# Side-chain recognition between a nanobody and a Giardia SGF29 domain protein

The target was an SGF29 C-terminal domain-containing protein from Giardia, and the binder a 119-residue nanobody.

Target sequence: MQKGQSVVAYVKVPYDDEMCWILANLIEVESTDGTCVVEDIVEEQPNMKRESYRVSSKHVVKFPQRGAEYKAGDRVLAVWYETNTQNWTSILYPATVLQAYPSTSIPSSVVVKLRYDGDPKISYINALWVIAAPEL

Starting design: EVQLVESGGGVVQPGGSLRLSCAASGSISGISISAWYRQAPGKQRELVALILLFNITYSADSVKGRFTISRVNAKDTVYLQMNSLRPEDTALYYCYMYKNSGEDPKEYWGQGTLVTVSS

The predicted pose of the binder on its target:
Amino acid sequence: MQKGQSVVAYVKVPYDDEMCWILANLIEVESTDGTCVVEDIVEEQPNMKRESYRVSSKHVVKFPQRGAEYKAGDRVLAVWYETNTQNWTSILYPATVLQAYPSTSIPSSVVVKLRYDGDPKISYINALWVIAAPEL
Amino acid sequence: EVQLVESGGGVVQPGGSLRLSCAASGSISGISISAWYRQAPGKQRELVALILLFNITYSADSVKGRFTISRVNAKDTVYLQMNSLRPEDTALYYCYMYKNSGEDPKEYWGQGTLVTVSS
């Protein structure tokens, strides 16, 4: 991975008690202790510095993951689309793939039918917004 | 009905530069993916570069380091800066936008703008 690479990273955000997977930029490549530094891809407050986190390099995944193939039963993380605000989150949430199918009109474009954990509703997400769930 | 309109194509010598632009004819809310595709005669349409929300980008290996995709804050205009052009870059270049609403995703394509790199 290179400095400036977009990634997904497992961090403890300041406003939540639980760890979560966030979209970030790699700002320091892996050091000798097996850690790297990521910067949150969004600001919590306008015109304020983005939060930075020192994390295990094992908890950092390149984003997007082009060319990934998904099958029913696969565990994934996916960006959430909030219909009330018509906005995408920068946090990825765990889900199970129900089906994936290529677009007939766009080579290598894939739509993933999935169900987020705890959500009774089925969602259809472009695979560019999906990664295989990393092992912790 | 919203249309994507490309511009900036033309004829250049090898090593030259061009900047393609793509604008929607109306406002499109909810665009999460924008991209440039190209198709040379007799070949399949292929991805050149894409830009997601949060300015996350990807470029095909064949153009990496030479082409840069970008977007203005209004999200209605997407650019492709093409440097160090080669004859094999000659193609019809199409703008693409993808709206991912939770219920009914939509795809938008432009008509294409021709880029010719003279040999």

All structures and binding effects described here were computed, not measured in a laboratory. Numbering is sequential along each chain and follows no antibody scheme.

The starting design rested its CDR1 against target W88, N126, L128 and W129. CDR2 spread across target L23, I41, V42, F63 and P64 and reached R66, while CDR3 met W88, S105, I106 and N126. Framework residues also touched target R66 and I106. Each mutant was made from, and compared with, the current lead, meaning the best design so far.

## L53R + N100S

Binder L53 lay against target W88 and W129, and binder N100 against W88. With the starting design as the baseline, L53R + N100S lowered predicted affinity. Both replacements kept those partners, although binder F54 lost target V42. The contacts did little to explain the decline, and the starting design stayed.

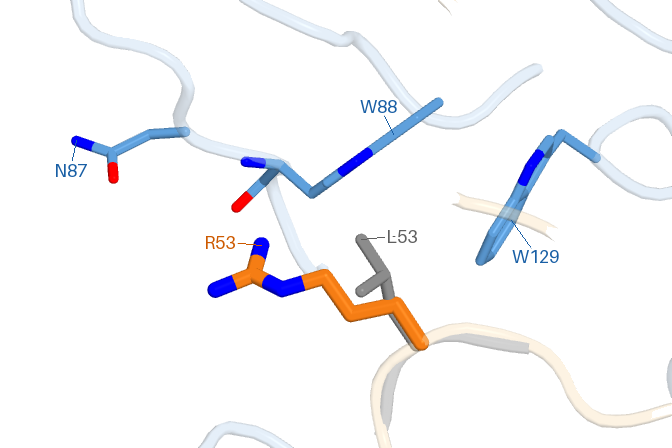
L53R beside target W88 and W129, with the old side chain gray, the new one orange and target residues blue. The close-ups each come from a single predicted structure, whose polar contacts are dashed; the text counts only contacts that most of the models share.

## S32L + Y98F

Binder S32 touched target W88 and W129, and binder Y98 touched N126. The mutant was predicted to bind better and became the current lead. L32 offered the same tryptophans more nonpolar surface, while F98 added target S109 and V111. Binder N100 also gained hydrogen bonds to target W88 and the Y124 backbone. A better hydrophobic fit was plausible at either mutated site.

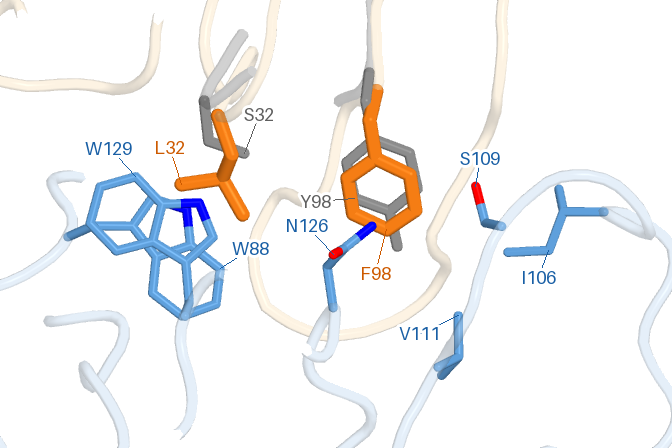
S32L and Y98F among target W88, V111, N126 and W129.

## F54Y + G102P

Binder F54 nestled among target L23, I41, V42, S90 and W129, while binder G102 only grazed Y81 and W88. The computed binding call was a large gain, and both mutations were carried forward. Y54 kept the same neighbors, P102 settled against target Y81, and binder Y37 gained contacts along target I106 to S108. Proline may have stiffened CDR3, but neither mutation could be credited alone.

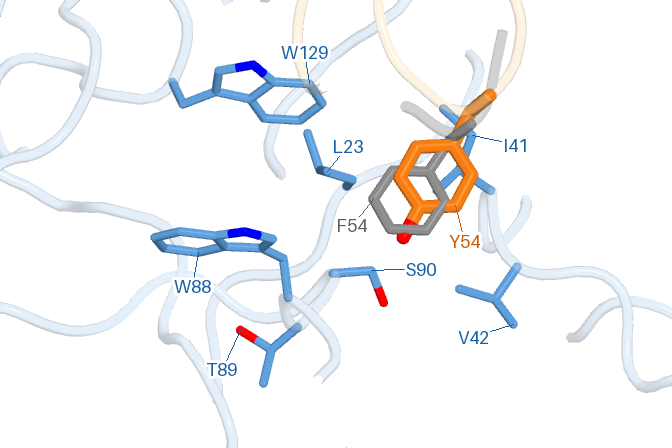
F54Y among target L23, I41, V42, S90 and W129.

## L53D + Y96D

Binder L53 touched target W129, and binder Y96 lay against S108, hydrogen-bonding to its backbone. L53D + Y96D was expected to lower affinity sharply and was dropped. No reliable binding pose emerged, so new contacts could not be read. Burying two carboxylates in place of larger, uncharged groups probably cost too much desolvation.

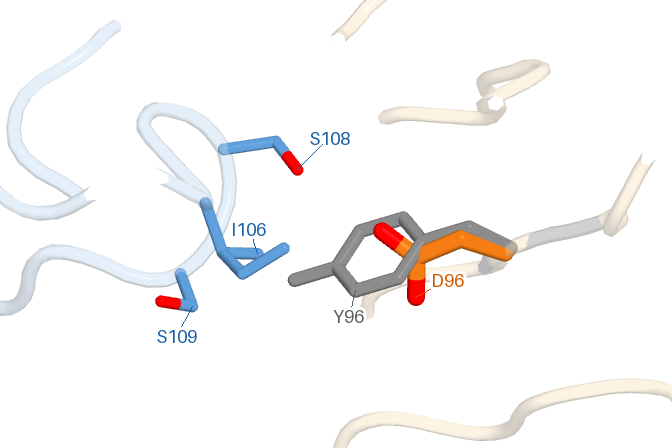
Y96D near target I106, S108 and S109, with the mutant laid onto the earlier design's pose.

## L53P + Y54F

Binder L53 still met target W129, and binder Y54 occupied the L23, I41 and V42 patch. Against the current lead, predicted affinity fell steeply, and the pair was discarded. P53 touched both target tryptophans, and F54 kept the patch but lost W129. Binder Y37 lost its bond to the target S108 backbone. Proline may have distorted CDR2, though its effect was not isolated.

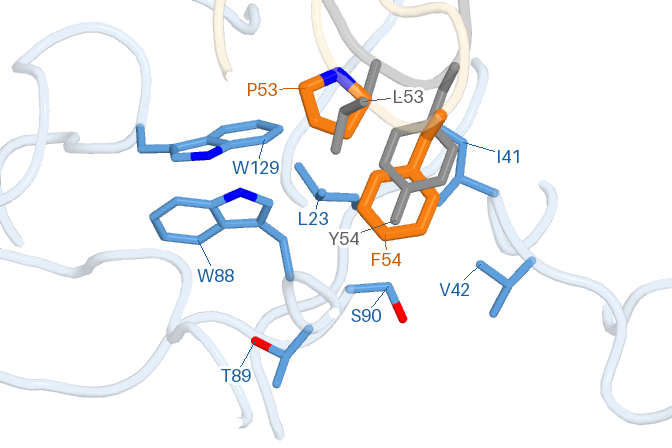
L53P and Y54F near target I41, V42, W88 and W129.

## L32E + P102A

Binder L32 leaned on target W88 and W129, with a backbone hydrogen bond to the latter, and binder P102 touched Y81. This mutant was modelled as a much poorer binder and was not kept. E32 retained both tryptophans and hydrogen-bonded to W129, but A102 left Y81, and binder Y37 lost its bonds to target S108. One polar bond probably could not repay placing a charge against aromatic rings.

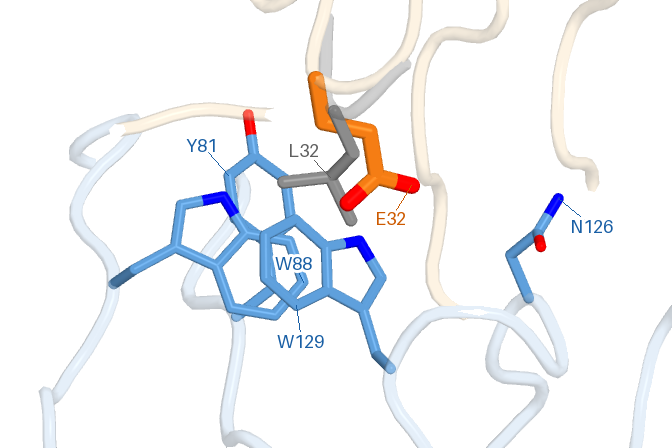
L32E beside target W88 and W129.

## L32D + N100E

Binder L32 covered the tryptophan pair, while binder N100 contacted target W88 and hydrogen-bonded to the backbone at Y124 and N126. The predicted call was a large loss, leaving the current lead unchanged. D32 retained only a hydrogen bond to W88. E100 touched target Y81 and W88 and bonded to W129, but abandoned the backbone. A carboxylate cannot donate hydrogen bonds as an amide does, which may have compounded the loss of leucine.

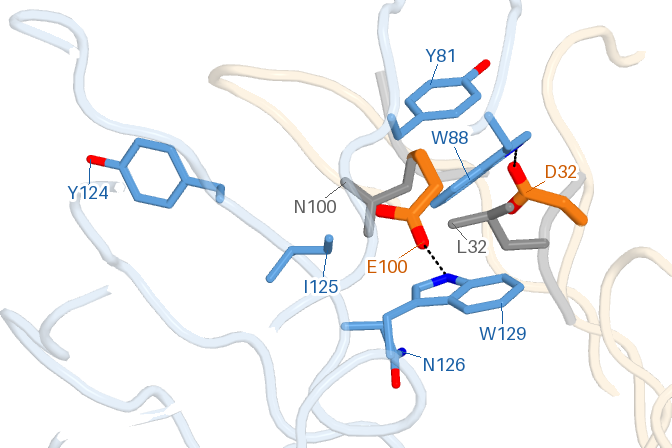
L32D and N100E among target W88, Y124, N126 and W129.

## Y58S + N100Q

Binder Y58 lay along target R66 and hydrogen-bonded to it, and binder N100 bridged W88 and the Y124 and N126 backbone. Y58S + N100Q was expected to raise affinity and became the current lead. S58 preserved the R66 bond and touched target P64, while binder L47 and L50 gained contact with R66. Q100 kept W88 and the Y124 bond. The smaller serine may have let the leucines approach, although the longer amide could also have contributed.

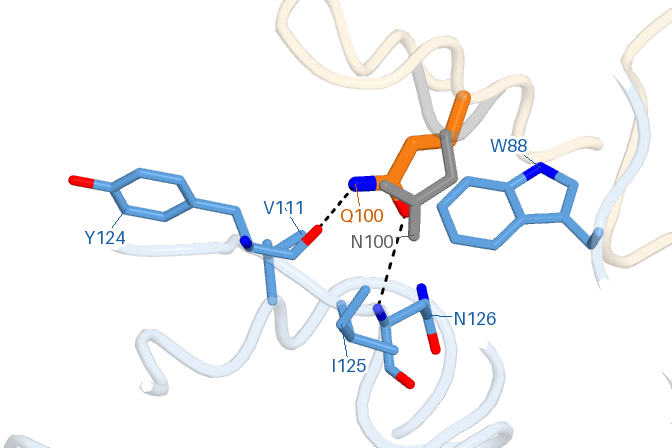
N100Q near target W88, Y124 and N126.

## S59Y + Q100V

Binder S59 hydrogen-bonded to target R66 through its own backbone, and binder Q100 engaged W88 and the Y124 backbone. Relative to the current lead, computed affinity dropped greatly, and neither mutation was retained. Y59 preserved the backbone bond. V100 still touched W88 but had no polar group for Y124, the most visible candidate for the loss.

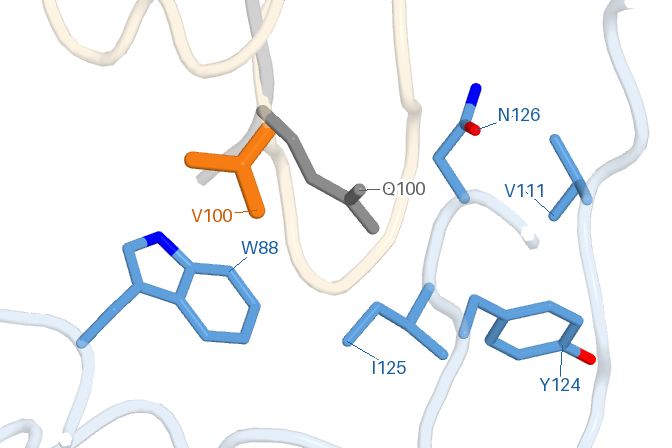
Q100V near target W88 and Y124.

## Y54R + S58A

Binder Y54 filled the patch around target L23, I41 and V42, and binder S58 met P64 and hydrogen-bonded to R66. The mutant was predicted to be a far poorer binder and was set aside. R54 left the patch, touching target E44 and forming a salt bridge with E43. A58 touched R66 without a hydrogen bond, and binder L47 and L50 lost that arginine. The salt bridge apparently could not offset these losses.

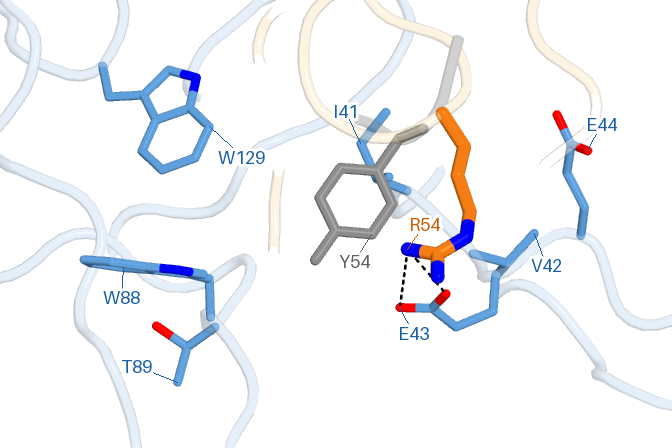
Y54R near target I41, V42, E43 and E44.

## I33L + S59N

Binder I33 contacted target S108, N126 and L128, and binder S59 held its backbone bond to R66. The modelled call was a heavy loss, so the current lead stood. N59 kept the bond, but L33 reached only L128, and binder P102 lost target Y81. Since leucine and isoleucine are isomers, the position of the branch may have mattered.

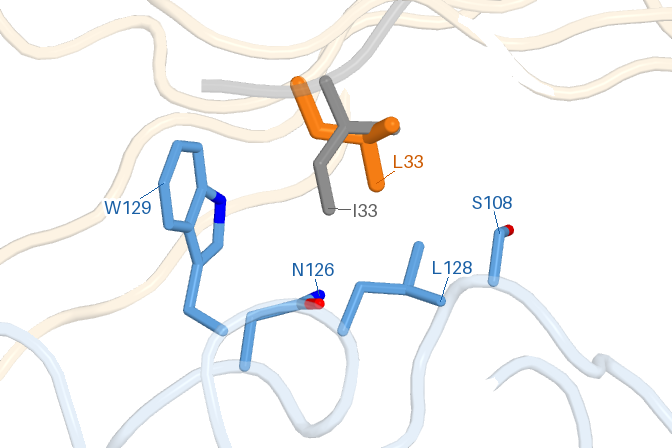
I33L near target S108, N126 and L128.

## L52W + E107M

Binder L52 sat against target F63, P64 and W129, while binder E107 merely brushed S109. L52W + E107M was expected to weaken binding greatly and was not adopted. W52 kept the same partners and M107 settled on S109. However, binder L47 and L50 lost target R66, and binder S58 lost P64, suggesting that the bulky indole displaced its neighbors.

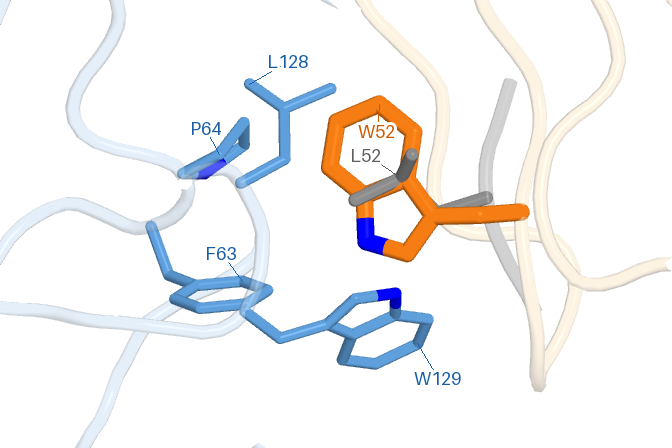
L52W beside target F63, P64 and W129.

## Q100D + S101T

Binder Q100 touched target W88 and bonded to the Y124 backbone, whereas binder S101 had no consistent partner. Predicted affinity fell far below the current lead's, and the pair was dropped. D100 exchanged the Y124 bond for one to target W129, and binder Y37 and Y96 lost their bonds to the target S108 backbone. With T101 also lacking steady contact, replacing the amide with an acid was the likelier cause.

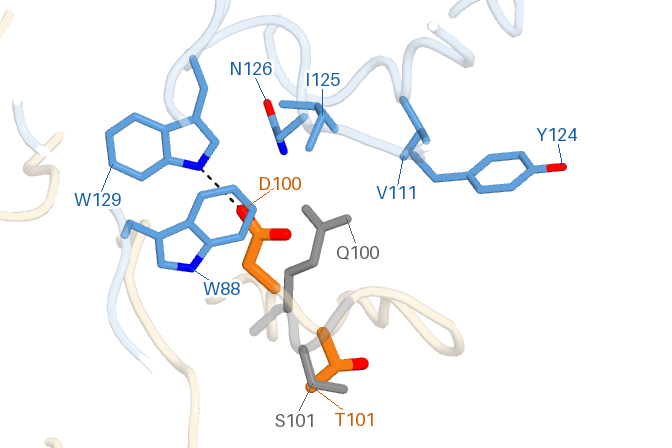
Q100D and S101T, shown with target W88, Y124 and W129.

## I33A + F98L

Binder I33 spanned target S108, N126 and L128, and binder F98 covered V111 and N126. The mutant was computed to bind much more weakly and was discarded. A33 scarcely reached L128, L98 lost V111, and binder Y37 lost its bonds to target S108. Shrinking both side chains probably left the region around N126 underfilled.

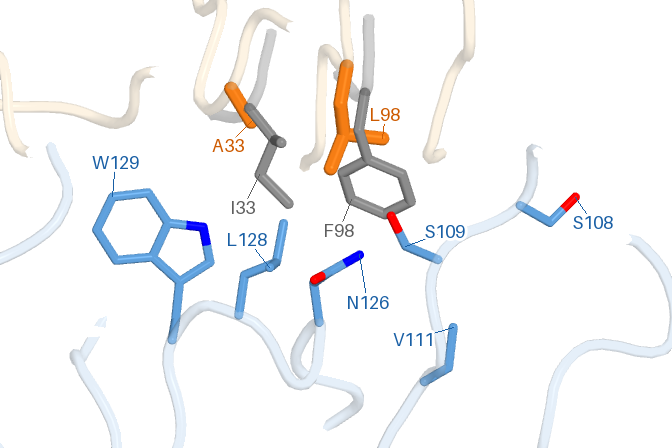
I33A and F98L near target V111, N126 and L128.

## Y54F + P102G

Binder Y54 sat among target L23, I41, V42, S90 and W129, and binder P102 met Y81. The predicted call was essentially no change, and the current lead was retained. F54 kept all of tyrosine's partners, while G102 only skimmed Y81 and W88. This reversed a pair that had earlier brought a large predicted gain, so its benefit may have depended on the residues at binder positions 58 and 100. The contacts did not explain the difference.

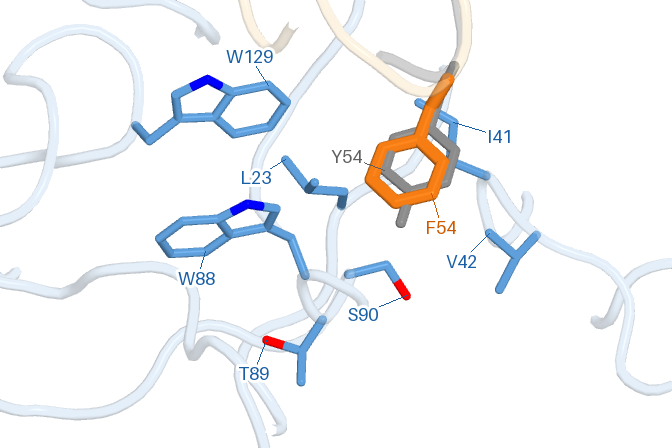
Y54F among target L23, I41, V42 and W129.

## The final design

The best design carried S32L + F54Y + Y58S + Y98F + N100Q + G102P. It was predicted to bind far better than the starting design, with a confidently modelled interface.

Final design: EVQLVESGGGVVQPGGSLRLSCAASGSISGILISAWYRQAPGKQRELVALILLYNITSSADSVKGRFTISRVNAKDTVYLQMNSLRPEDTALYYCYMFKQSPEDPKEYWGQGTLVTVSS

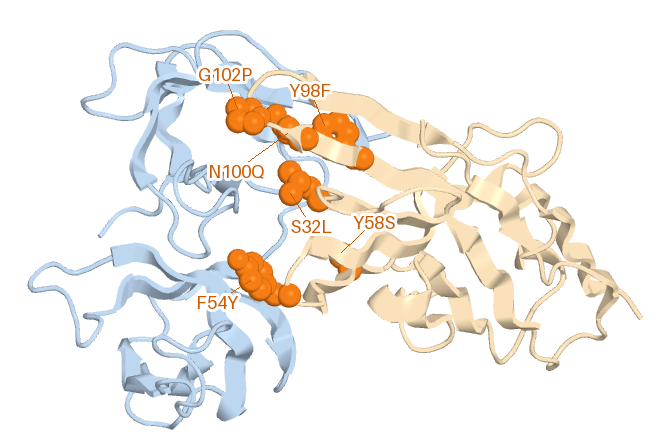
The final complex, with the target pale blue, the binder pale orange and side chains that differ from the start as orange spheres.

## What this target wants from a binder

Because mutations came in pairs, preferences at single positions remained inferences. The predictions favored a largely nonpolar binder surface, with leucines at 32, 52 and 53 around target W129 and an aromatic ring at 54 over target L23, I41 and V42. Isoleucine at 33 and phenylalanine at 98 suited the region around target N126.

The favored polar contacts were uncharged on the binder's side: an amide at 100 for the target Y124 backbone, serine at 58 for target R66, and tyrosines at 37 and 96 for target S108. Proline at 102 appeared dispensable in the final context, at least with phenylalanine at 54.

The predictions disfavored mutants carrying charges at 32, 53, 54, 96 or 100, proline at 53, extra bulk at 52, or reduced reach at 33 and 98. A new hydrogen bond or salt bridge did not rescue designs that gave up close nonpolar fit or bonds to the target backbone.